Biochemist: The target is DarP, a dual-action ribosomal maturation protein from Gammaproteobacteria: MGQHHPEGGEEDEERVYAVRPNKSALKREMVALQKLADRLLTFSEKRLEPLGLSEKTTQALAEGRRIKALDARRRQQRFLAKLLSKEDLEPVDRFLDAIDGKHAATNRLFHELEVWRDRLIDEGDEALEELLEEQPEADRQQLRQLIRAAKKEREQEKPPAAARKLFKHLRALYSV

The starting nanobody, numbered sequentially along its chain, is: EVQLVESGGGLVQAGGSLRLSCVASGISVETSVMAWYRQPPGNERDWVATIVGSSIFYADSVKGRFTVSRDNAKNTLYLQMNSLEPEDTATYYCWDVANEIWGQGTLVTVSS

Predicted complex (target, then binder):
């Protein structure tokens, strides 16, 4: 326990990267920067190019993407965190916020299609007619066949192969 | 859907100036990471500049000659290009970095 730095900075480790005056706050900043380094390693050099990172940081990221050995990767992660502590991270933070918002929207759309799939299986033709009002070019006969097969799978407690095909068809209809 | 429409390109003599516009829809230029890129004939796209929040970054080749700005009310990004050189000849694109959306581009030709 940090005896001589009584400020409660534990909640700050997931916030913006700000300078803090005590050792606990500094330690959390480095942990947050290590997490940031891990996140940035998942993106290609081209995706990160416009974020204004220094050449040294860019090179360290490129090297880190090639490292497979766990120990070497952890050392590179710590090196990257140190480099990132010297960068202007506003562009990176805004980039990641936009990515996270995009992922959240995609997840909501998938959930809506899962709801459509379950409605089609549970309600049959009533839901199918409603779907066809939104997607009039959909293949009614194919959808009916998939719905019937998926209903039978559930009644027989079989693996949901037809339900997965139905979901795939819905994704195609909604260009997801 | 995000859409970006560039305009303002044309033919200009070396030493001249042009201002490019990028009108965005489906995103906010104020809160997004927005960039300008250019593609010289027969070459890959090169980064030119980025604007995000209050921060603006430029490629070394254009520093001091190019200025990025935006009009948040019109959701429009601008690239002011001064002291143009023949090497600046390219199709210029605005780009939404997070969504990876490109416009159709606007051609800038700088004659000697």
């Amino acid at each position: 326990m940090g005896q001589h730095h009584p400020e409660g900075g534990e909640e700050d480790e997931e916030r913006v990267y700000a300078v803090r005056p005590n050792k606990s706050a500094l330690k959390r900043e480095m942990v947050a920067l290590q997490k940031l380094a891990d996140r940035l390693l998942t993106f290609s050099e081209k995706r990160l190019e416009p974020l204004g990172l220094s050449e040294k940081t860019t090179q360290a990221l490129a090297e880190g993407r090639r490292i497979k050995a766990l120990d070497a990767r952890r050392r590179q992660q710590r090196f990257l965190a140190k480099l990132l502590s010297k960068e202007d991270l506003e562009p990176v933070d805004r980039f990641l916020d936009a990515i996270d918002g995009k992922h959240a929207a995609t997840n909501r759309l998938f959930h809506e299609l899962e709801v459509w799939r379950d409605r089609l299986i549970d309600e049959g033709d009533e839901a199918l007619e409603e779907l066809l009002e939104e997607q009039p070019e959909a293949d009614r006969q194919q959808l009916r066949q998939l719905i019937r097969a998926a209903k039978k799978e559930r009644e027989q407690e079989k693996p949901p192969a037809a339900a997965r095909k139905l979901f795939k068809h819905l994704r195609a209809l909604y260009s997801v | 859907e995000v859409q970006l429409v560039e305009s303002g390109g044309g033919l200009v003599q070396a030493g001249g100036s042009l201002r490019l516009s990028c009108v965005a829809s489906g995103i906010s230029v104020e809160t997004s990471v927005m960039a300008w890129y250019r593609q010289p004939p027969g070459n890959e796209r090169d980064w030119v500049a980025t604007i995000v929040g209050s921060s603006i970054f430029y490629a070394d080749s254009v520093k001091g000659r190019f200025t990025v700005s935006r009009d948040n009310a019109k959701n429009t990004l601008y690239l002011q290009m001064n002291s143009l050189e023949p090497e600046d000849t390219a199709t210029y694109y605005c780009w939404d970095v997070a969504n990876e959306i490109w416009g159709q581009g606007t051609l800038v030709t700088v004659s000697s």

Structural biologist: Every structure and outcome here is computed, with no binding measurements behind it.

Biochemist: Are the nanobody edits Glu30 to Asp, Val52 to Trp and Ser55 to Asn harmful or helpful?

Structural biologist: Very harmful, the prediction suggests, and no reliable pose emerges. In CDR2, Val52 originally rests against target Pro91 and Arg94, while Ser55 hydrogen-bonds to target Asp88. Tryptophan may be too bulky there, though no edit is isolated.

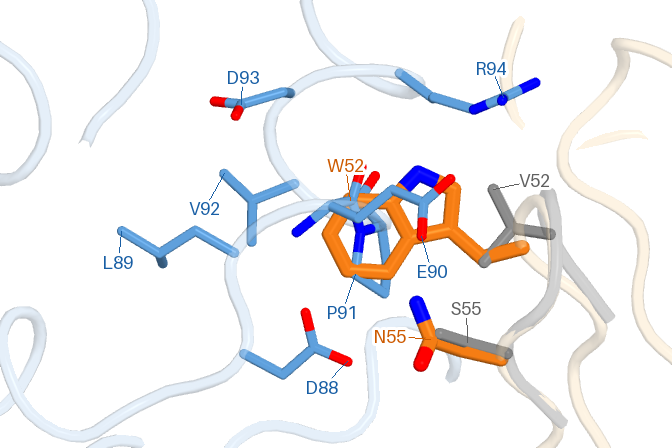
Val52 to Trp and Ser55 to Asn near target Asp88, Pro91 and Arg94, with old side chains gray, new ones orange and target residues blue. Here and below, any dashes link polar atoms that lie close in one sampled model; some don't hold up in repeat predictions, and the text doesn't count them.

Biochemist: Is binding preserved with Ser54 to Arg, Phe57 to Leu and Glu100 to His?

Structural biologist: No, predicted binding falls sharply, with no clear placement. Histidine gives up the negative charge that pairs CDR3's Glu100 with target Arg47. Phe57's packing against target Gly52 and Pro91 is also at stake.

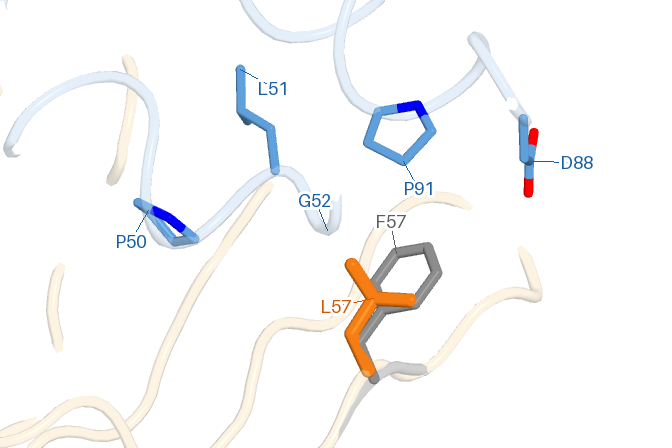
Phe57 to Leu beside target Gly52 and Pro91.

Biochemist: Would Glu30 to Arg, Thr31 to Ala and Trp95 to Leu raise or lower binding?

Structural biologist: Lower it greatly, most likely; the model cannot settle on a pose. CDR1's Glu30 and Thr31 only graze target Arg94, and Trp95 has no consistent contact, so contacts explain little. An arginine near Arg94 might be repelled.

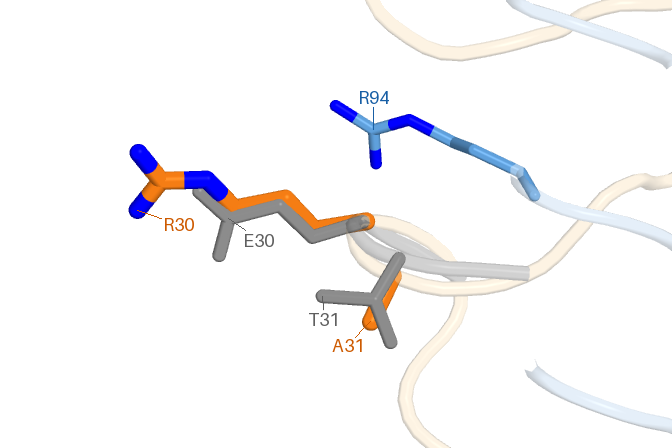
Glu30 to Arg and Thr31 to Ala near target Arg94.

Biochemist: Is a step with Gly53 to Asp, Ser55 to Thr and Ala98 to Leu neutral?

Structural biologist: No, it is predicted to be highly detrimental, leaving the pose uncertain. The binder's Ala98 touches the target's own Ala98, and its backbone hydrogen-bonds to target Arg47. Leucine may crowd that spot, while Asp53 would bring negative charge near target Glu90.

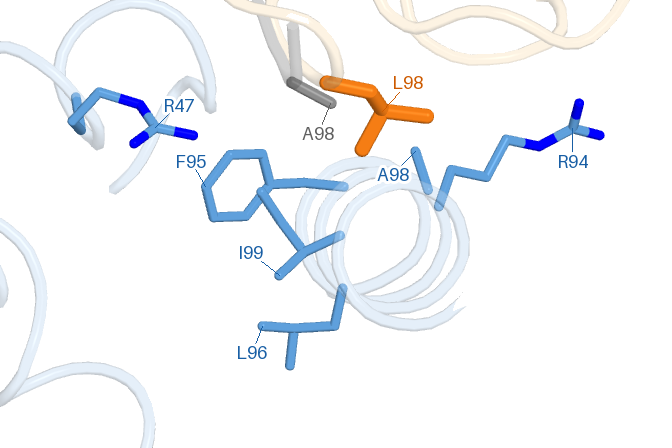
Binder Ala98 to Leu near target Arg47 and Ala98.

Biochemist: Do Val33 to Trp, Gly53 to Glu and Glu100 to Trp make the binder less effective?

Structural biologist: Yes, far less in the model, which finds no convincing pose. Val33 nestles against target Arg94 and Phe95, where tryptophan may not fit. The step also removes Glu100's charge and again puts an acid near target Glu90.

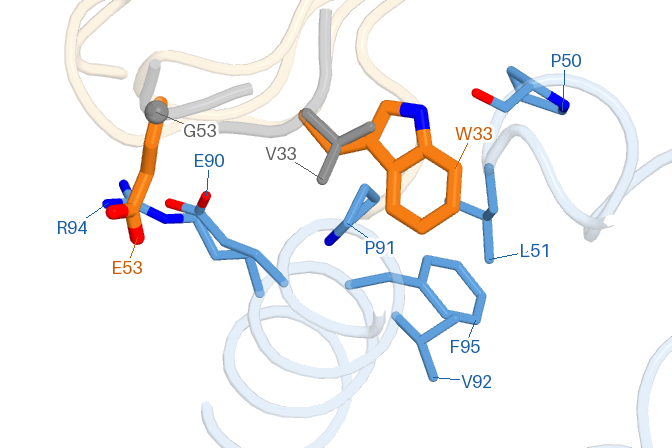
Val33 to Trp and Gly53 to Glu near target Glu90, Arg94 and Phe95.

Biochemist: Do Val33 to Ile, Val52 to Phe and Glu100 to Gly hurt or help?

Structural biologist: They appear to hurt badly, and the computed placement is unreliable. Both valines lean on target Arg94, so enlarging them together may overfill the space. Glycine also cannot form Glu100's salt bridge.

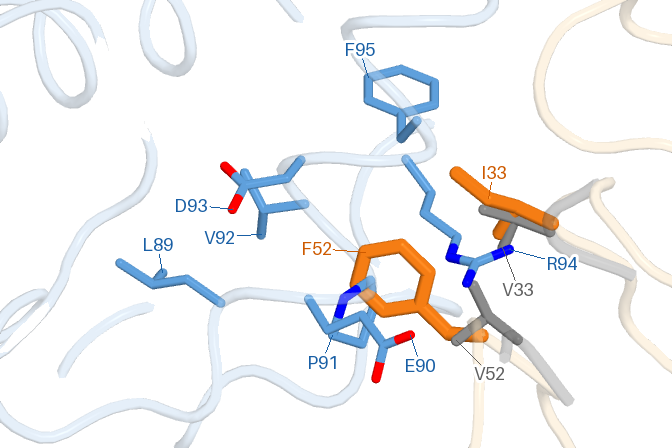
Val33 to Ile and Val52 to Phe near target Pro91, Arg94 and Phe95.

Biochemist: Does binding hold up with Gly53 to Ala, Ser55 to Asn and Phe57 to Gln?

Structural biologist: No, it is predicted to drop, so the starting sequence remains the working design. Asn55 keeps the hydrogen bond to target Asp88, and Ala53 changes little. Gln57 merely brushes target Pro50, Leu51 and Gly52, suggesting that a polar side chain poorly replaces phenylalanine's hydrophobic packing.

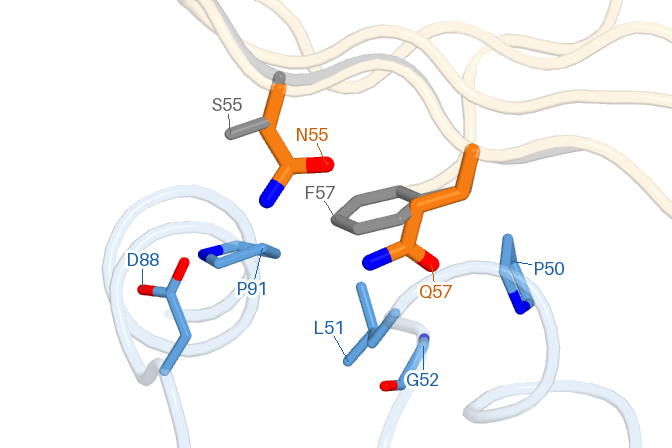
Phe57 to Gln and Ser55 to Asn near target Pro50, Leu51, Gly52 and Asp88.

Biochemist: Which way would Ser28 to Asn, Thr31 to Leu and Ser55 to Arg move binding?

Structural biologist: Upward, most likely, and all three enter the working design. Where serine offers a hydrogen bond to target Asp88, the long, positive Arg55 forms salt bridges with both Asp88 and Glu90. Asn28 and Leu31 reach target Phe110 and Thr106, and Glu30 pairs with target Arg171, although binder Lys74 comes near the like-charged target Arg164. Arg55 is a plausible contributor, but is not tested alone.

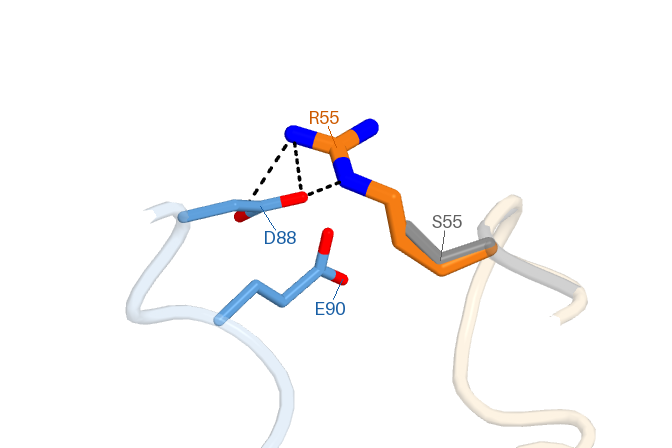
Ser55 to Arg beside target Asp88 and Glu90.

Biochemist: Is it neutral to change Val33 to Pro, Ile56 to Leu and Phe57 to Leu?

Structural biologist: No, it is computed to be beneficial, and all three carry forward. Compact Pro33 retains the packing on target Arg94 and Phe95. Leu57 keeps target Pro91 and trades Gly52 for Leu51, while position 56 still has no regular contact. Ser54 gains a hydrogen bond to target Glu90 and Val97's backbone gains one to target Arg47, though Glu30 loses one to target Arg94. Leu57 also features in the second step, so its companions evidently matter.

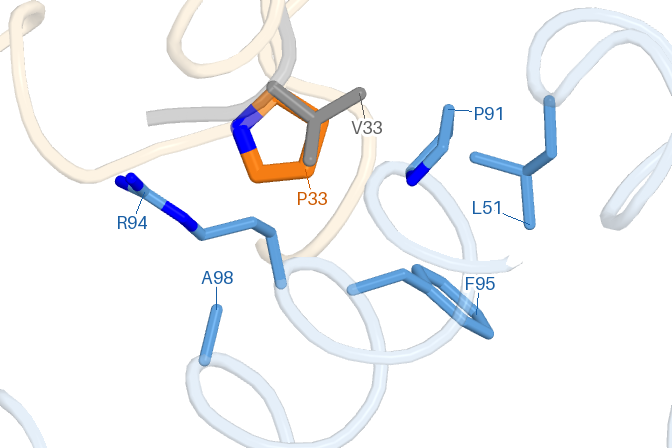
Val33 to Pro beside target Arg94 and Phe95.

Biochemist: Do Val52 to Glu, Gly53 to Asp and Ala98 to Tyr weaken the binder?

Structural biologist: Yes, severely by prediction, with no dependable pose. Two acids arrive near target Glu90, one replacing Val52's nonpolar contact with target Pro91. Tyrosine may also be too large for the binder's Ala98 site.

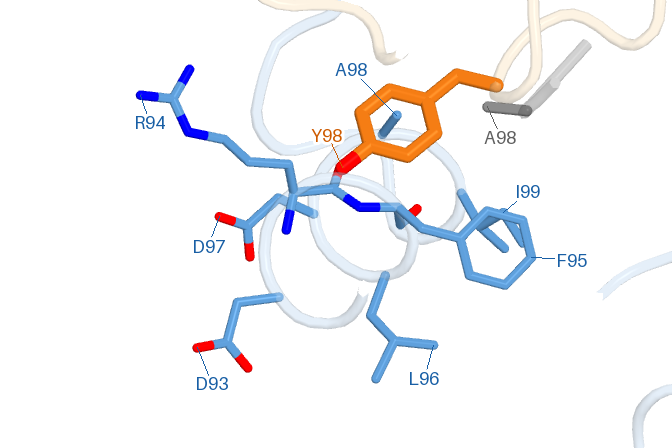
Binder Ala98 to Tyr near target Phe95, Ala98 and Ile99.

Biochemist: Are Val52 to Tyr, Ser54 to Gly and Val97 to Ser harmful or helpful?

Structural biologist: Strongly harmful, apparently, and the modelled binder shifts to another pose. Tyr52 now meets target Leu109, Glu112 and Tyr174. Gly54 loses the hydrogen bond to target Glu90, and Ser97 loses valine's hold on target Arg47, Pro50 and Phe95. The new contacts seem a poor trade.

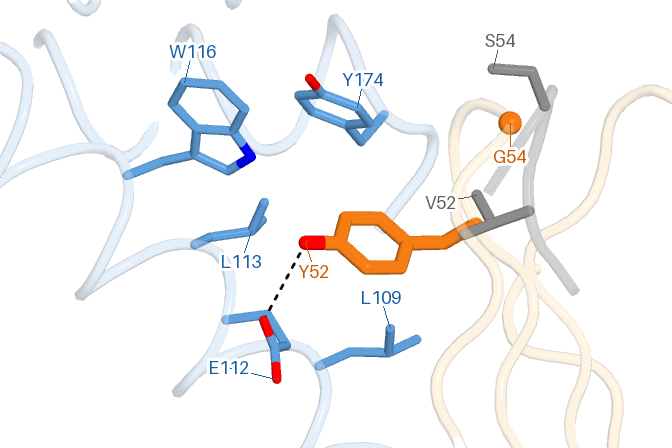
Val52 to Tyr and Ser54 to Gly, with target Leu109, Glu112 and Tyr174.

Biochemist: Is binding retained with Asn28 to Thr, Leu31 to Ser and Val52 to Phe?

Structural biologist: No, the model predicts a steep loss and cannot place the binder reliably. Asn28 and Leu31 make little contact in the current working design. That casts suspicion on Phe52, since every Val52 replacement so far accompanies a large decline.

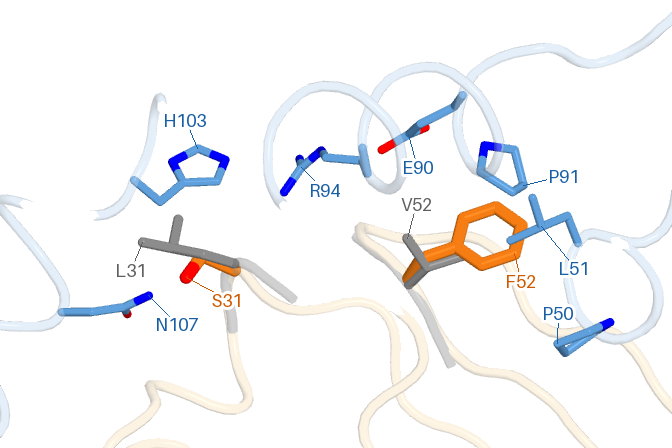
Val52 to Phe and Leu31 to Ser, with target Pro91 and Arg94.

Biochemist: Should Asn28 to Thr, Leu31 to Thr and Pro33 to Val raise or lower binding?

Structural biologist: Lower it, most likely. Positions 31 and 33 regain their starting residues, with Thr31 skimming target Arg94 and Val33 covering Arg94 and Phe95. These are the same contacts as before, so they don't explain the loss. Proline's rigidity might help shape CDR1.

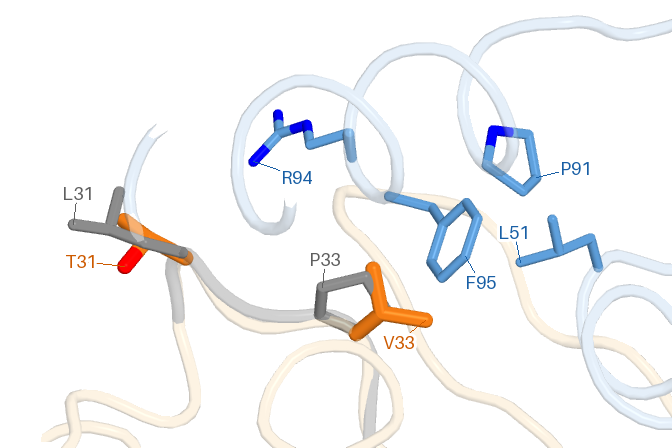
Pro33 to Val and Leu31 to Thr, with target Arg94 and Phe95.

Biochemist: Are Pro33 to Tyr, Gly53 to Ala and Leu57 to Ile neutral together?

Structural biologist: No, they are predicted to be very detrimental. Tyr33 adds target Leu51 to its contacts, Ala53 and Ile57 keep their predecessors' neighbors, and binder Asp46 gains a salt bridge to target Lys46. However, Ser54 loses its hydrogen bond to target Glu90, and Val97 loses target Arg47 and Pro50. The large ring may push those anchors away.

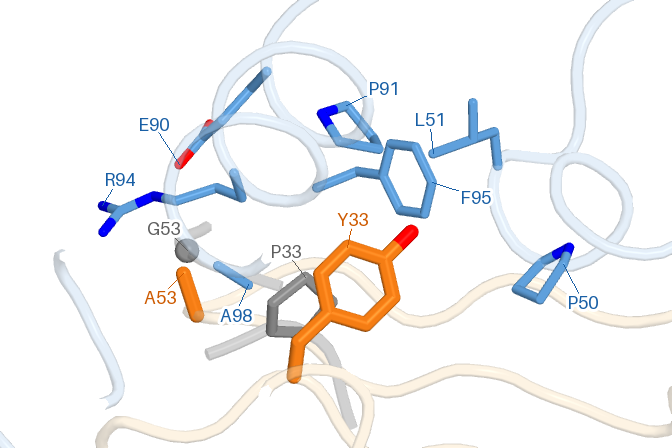
Pro33 to Tyr and Gly53 to Ala near target Leu51, Glu90, Arg94 and Phe95.

Biochemist: Do Ile27 to Val, Asn28 to Ala and Glu100 to Asp make the binder less effective?

Structural biologist: No, more effective by prediction, and all three join the working design. Positions 27 and 28 have no lasting target contact before or after. Asp100 still touches target Arg47 but loses the salt bridge, and Leu57 loses target Pro91. Meanwhile, Trp95 settles against target Arg47 and Pro50, perhaps because the shorter acid leaves it room.

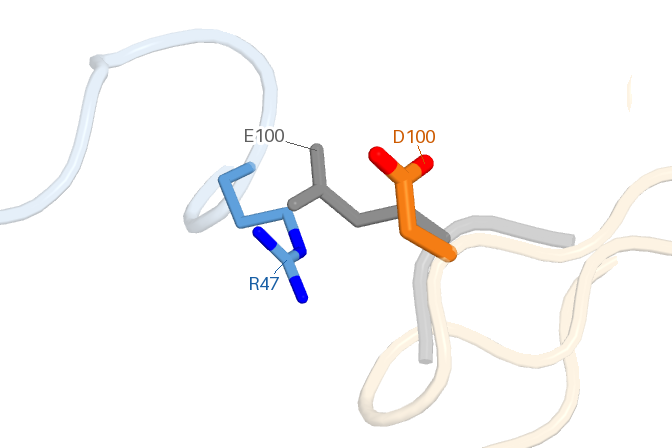
Glu100 to Asp beside target Arg47.

Biochemist: Would Glu30 to Val, Ser32 to Asn and Pro33 to Ile harm or help?

Structural biologist: Harm, and greatly, the model suggests. Ile33 keeps target Leu51 and Phe95 but loses Arg94, and Val30 gives up its slight contact there too. Asn32, like serine, only grazes target Ala98. A looser fit around Arg94 may contribute, though these small shifts hardly explain so large a drop.

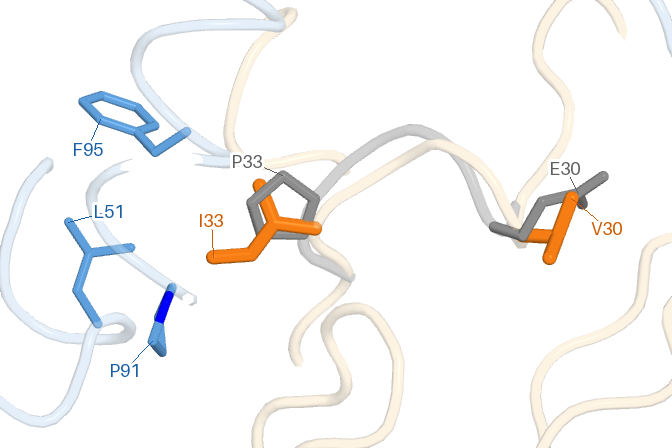
Pro33 to Ile and Glu30 to Val, with target Leu51 and Phe95.

Biochemist: Which design comes out best?

Structural biologist: The one carrying Val27, Ala28, Leu31, Pro33, Arg55, Leu56, Leu57 and Asp100. It is predicted to be far better than the start, with a confidently modelled interface.

Its sequence is: EVQLVESGGGLVQAGGSLRLSCVASGVAVELSPMAWYRQPPGNERDWVATIVGSRLLYADSVKGRFTVSRDNAKNTLYLQMNSLEPEDTATYYCWDVANDIWGQGTLVTVSS

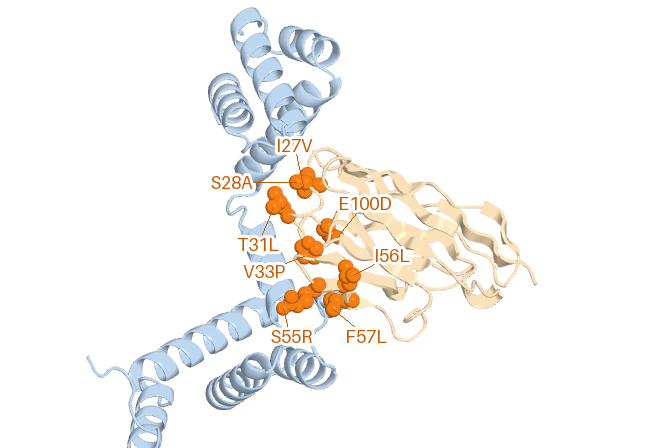
The final complex, with the target pale blue, the binder pale orange and side chains that differ from the start as orange spheres.

Biochemist: What does this target want from a binder?

Structural biologist: The predictions favor compact nonpolar side chains against target Pro50, Leu51, Pro91, Arg94, Phe95 and Ala98, supplied by binder Pro33, Val52, Leu57, Val97 and Ala98. The target's acidic Asp88 and Glu90 suit a positive Arg55, with Ser54 hydrogen-bonding alongside. Target Arg47 takes backbone hydrogen bonds from binder residues 97 and 98, plus packing from Trp95 and Asp100, with no salt bridge required. The framework contributes too: Trp47 rests on target Pro50, whose backbone bonds to CDR2's Thr50, and Tyr37 hydrogen-bonds to target Glu49.

The predictions disfavor bulk at binder positions 33, 52 and 98, replacing Gly53, especially with an acid, polar residues at 57 or 97, and losing the acid at 100. Because the edits always come in groups, each of these preferences remains an inference.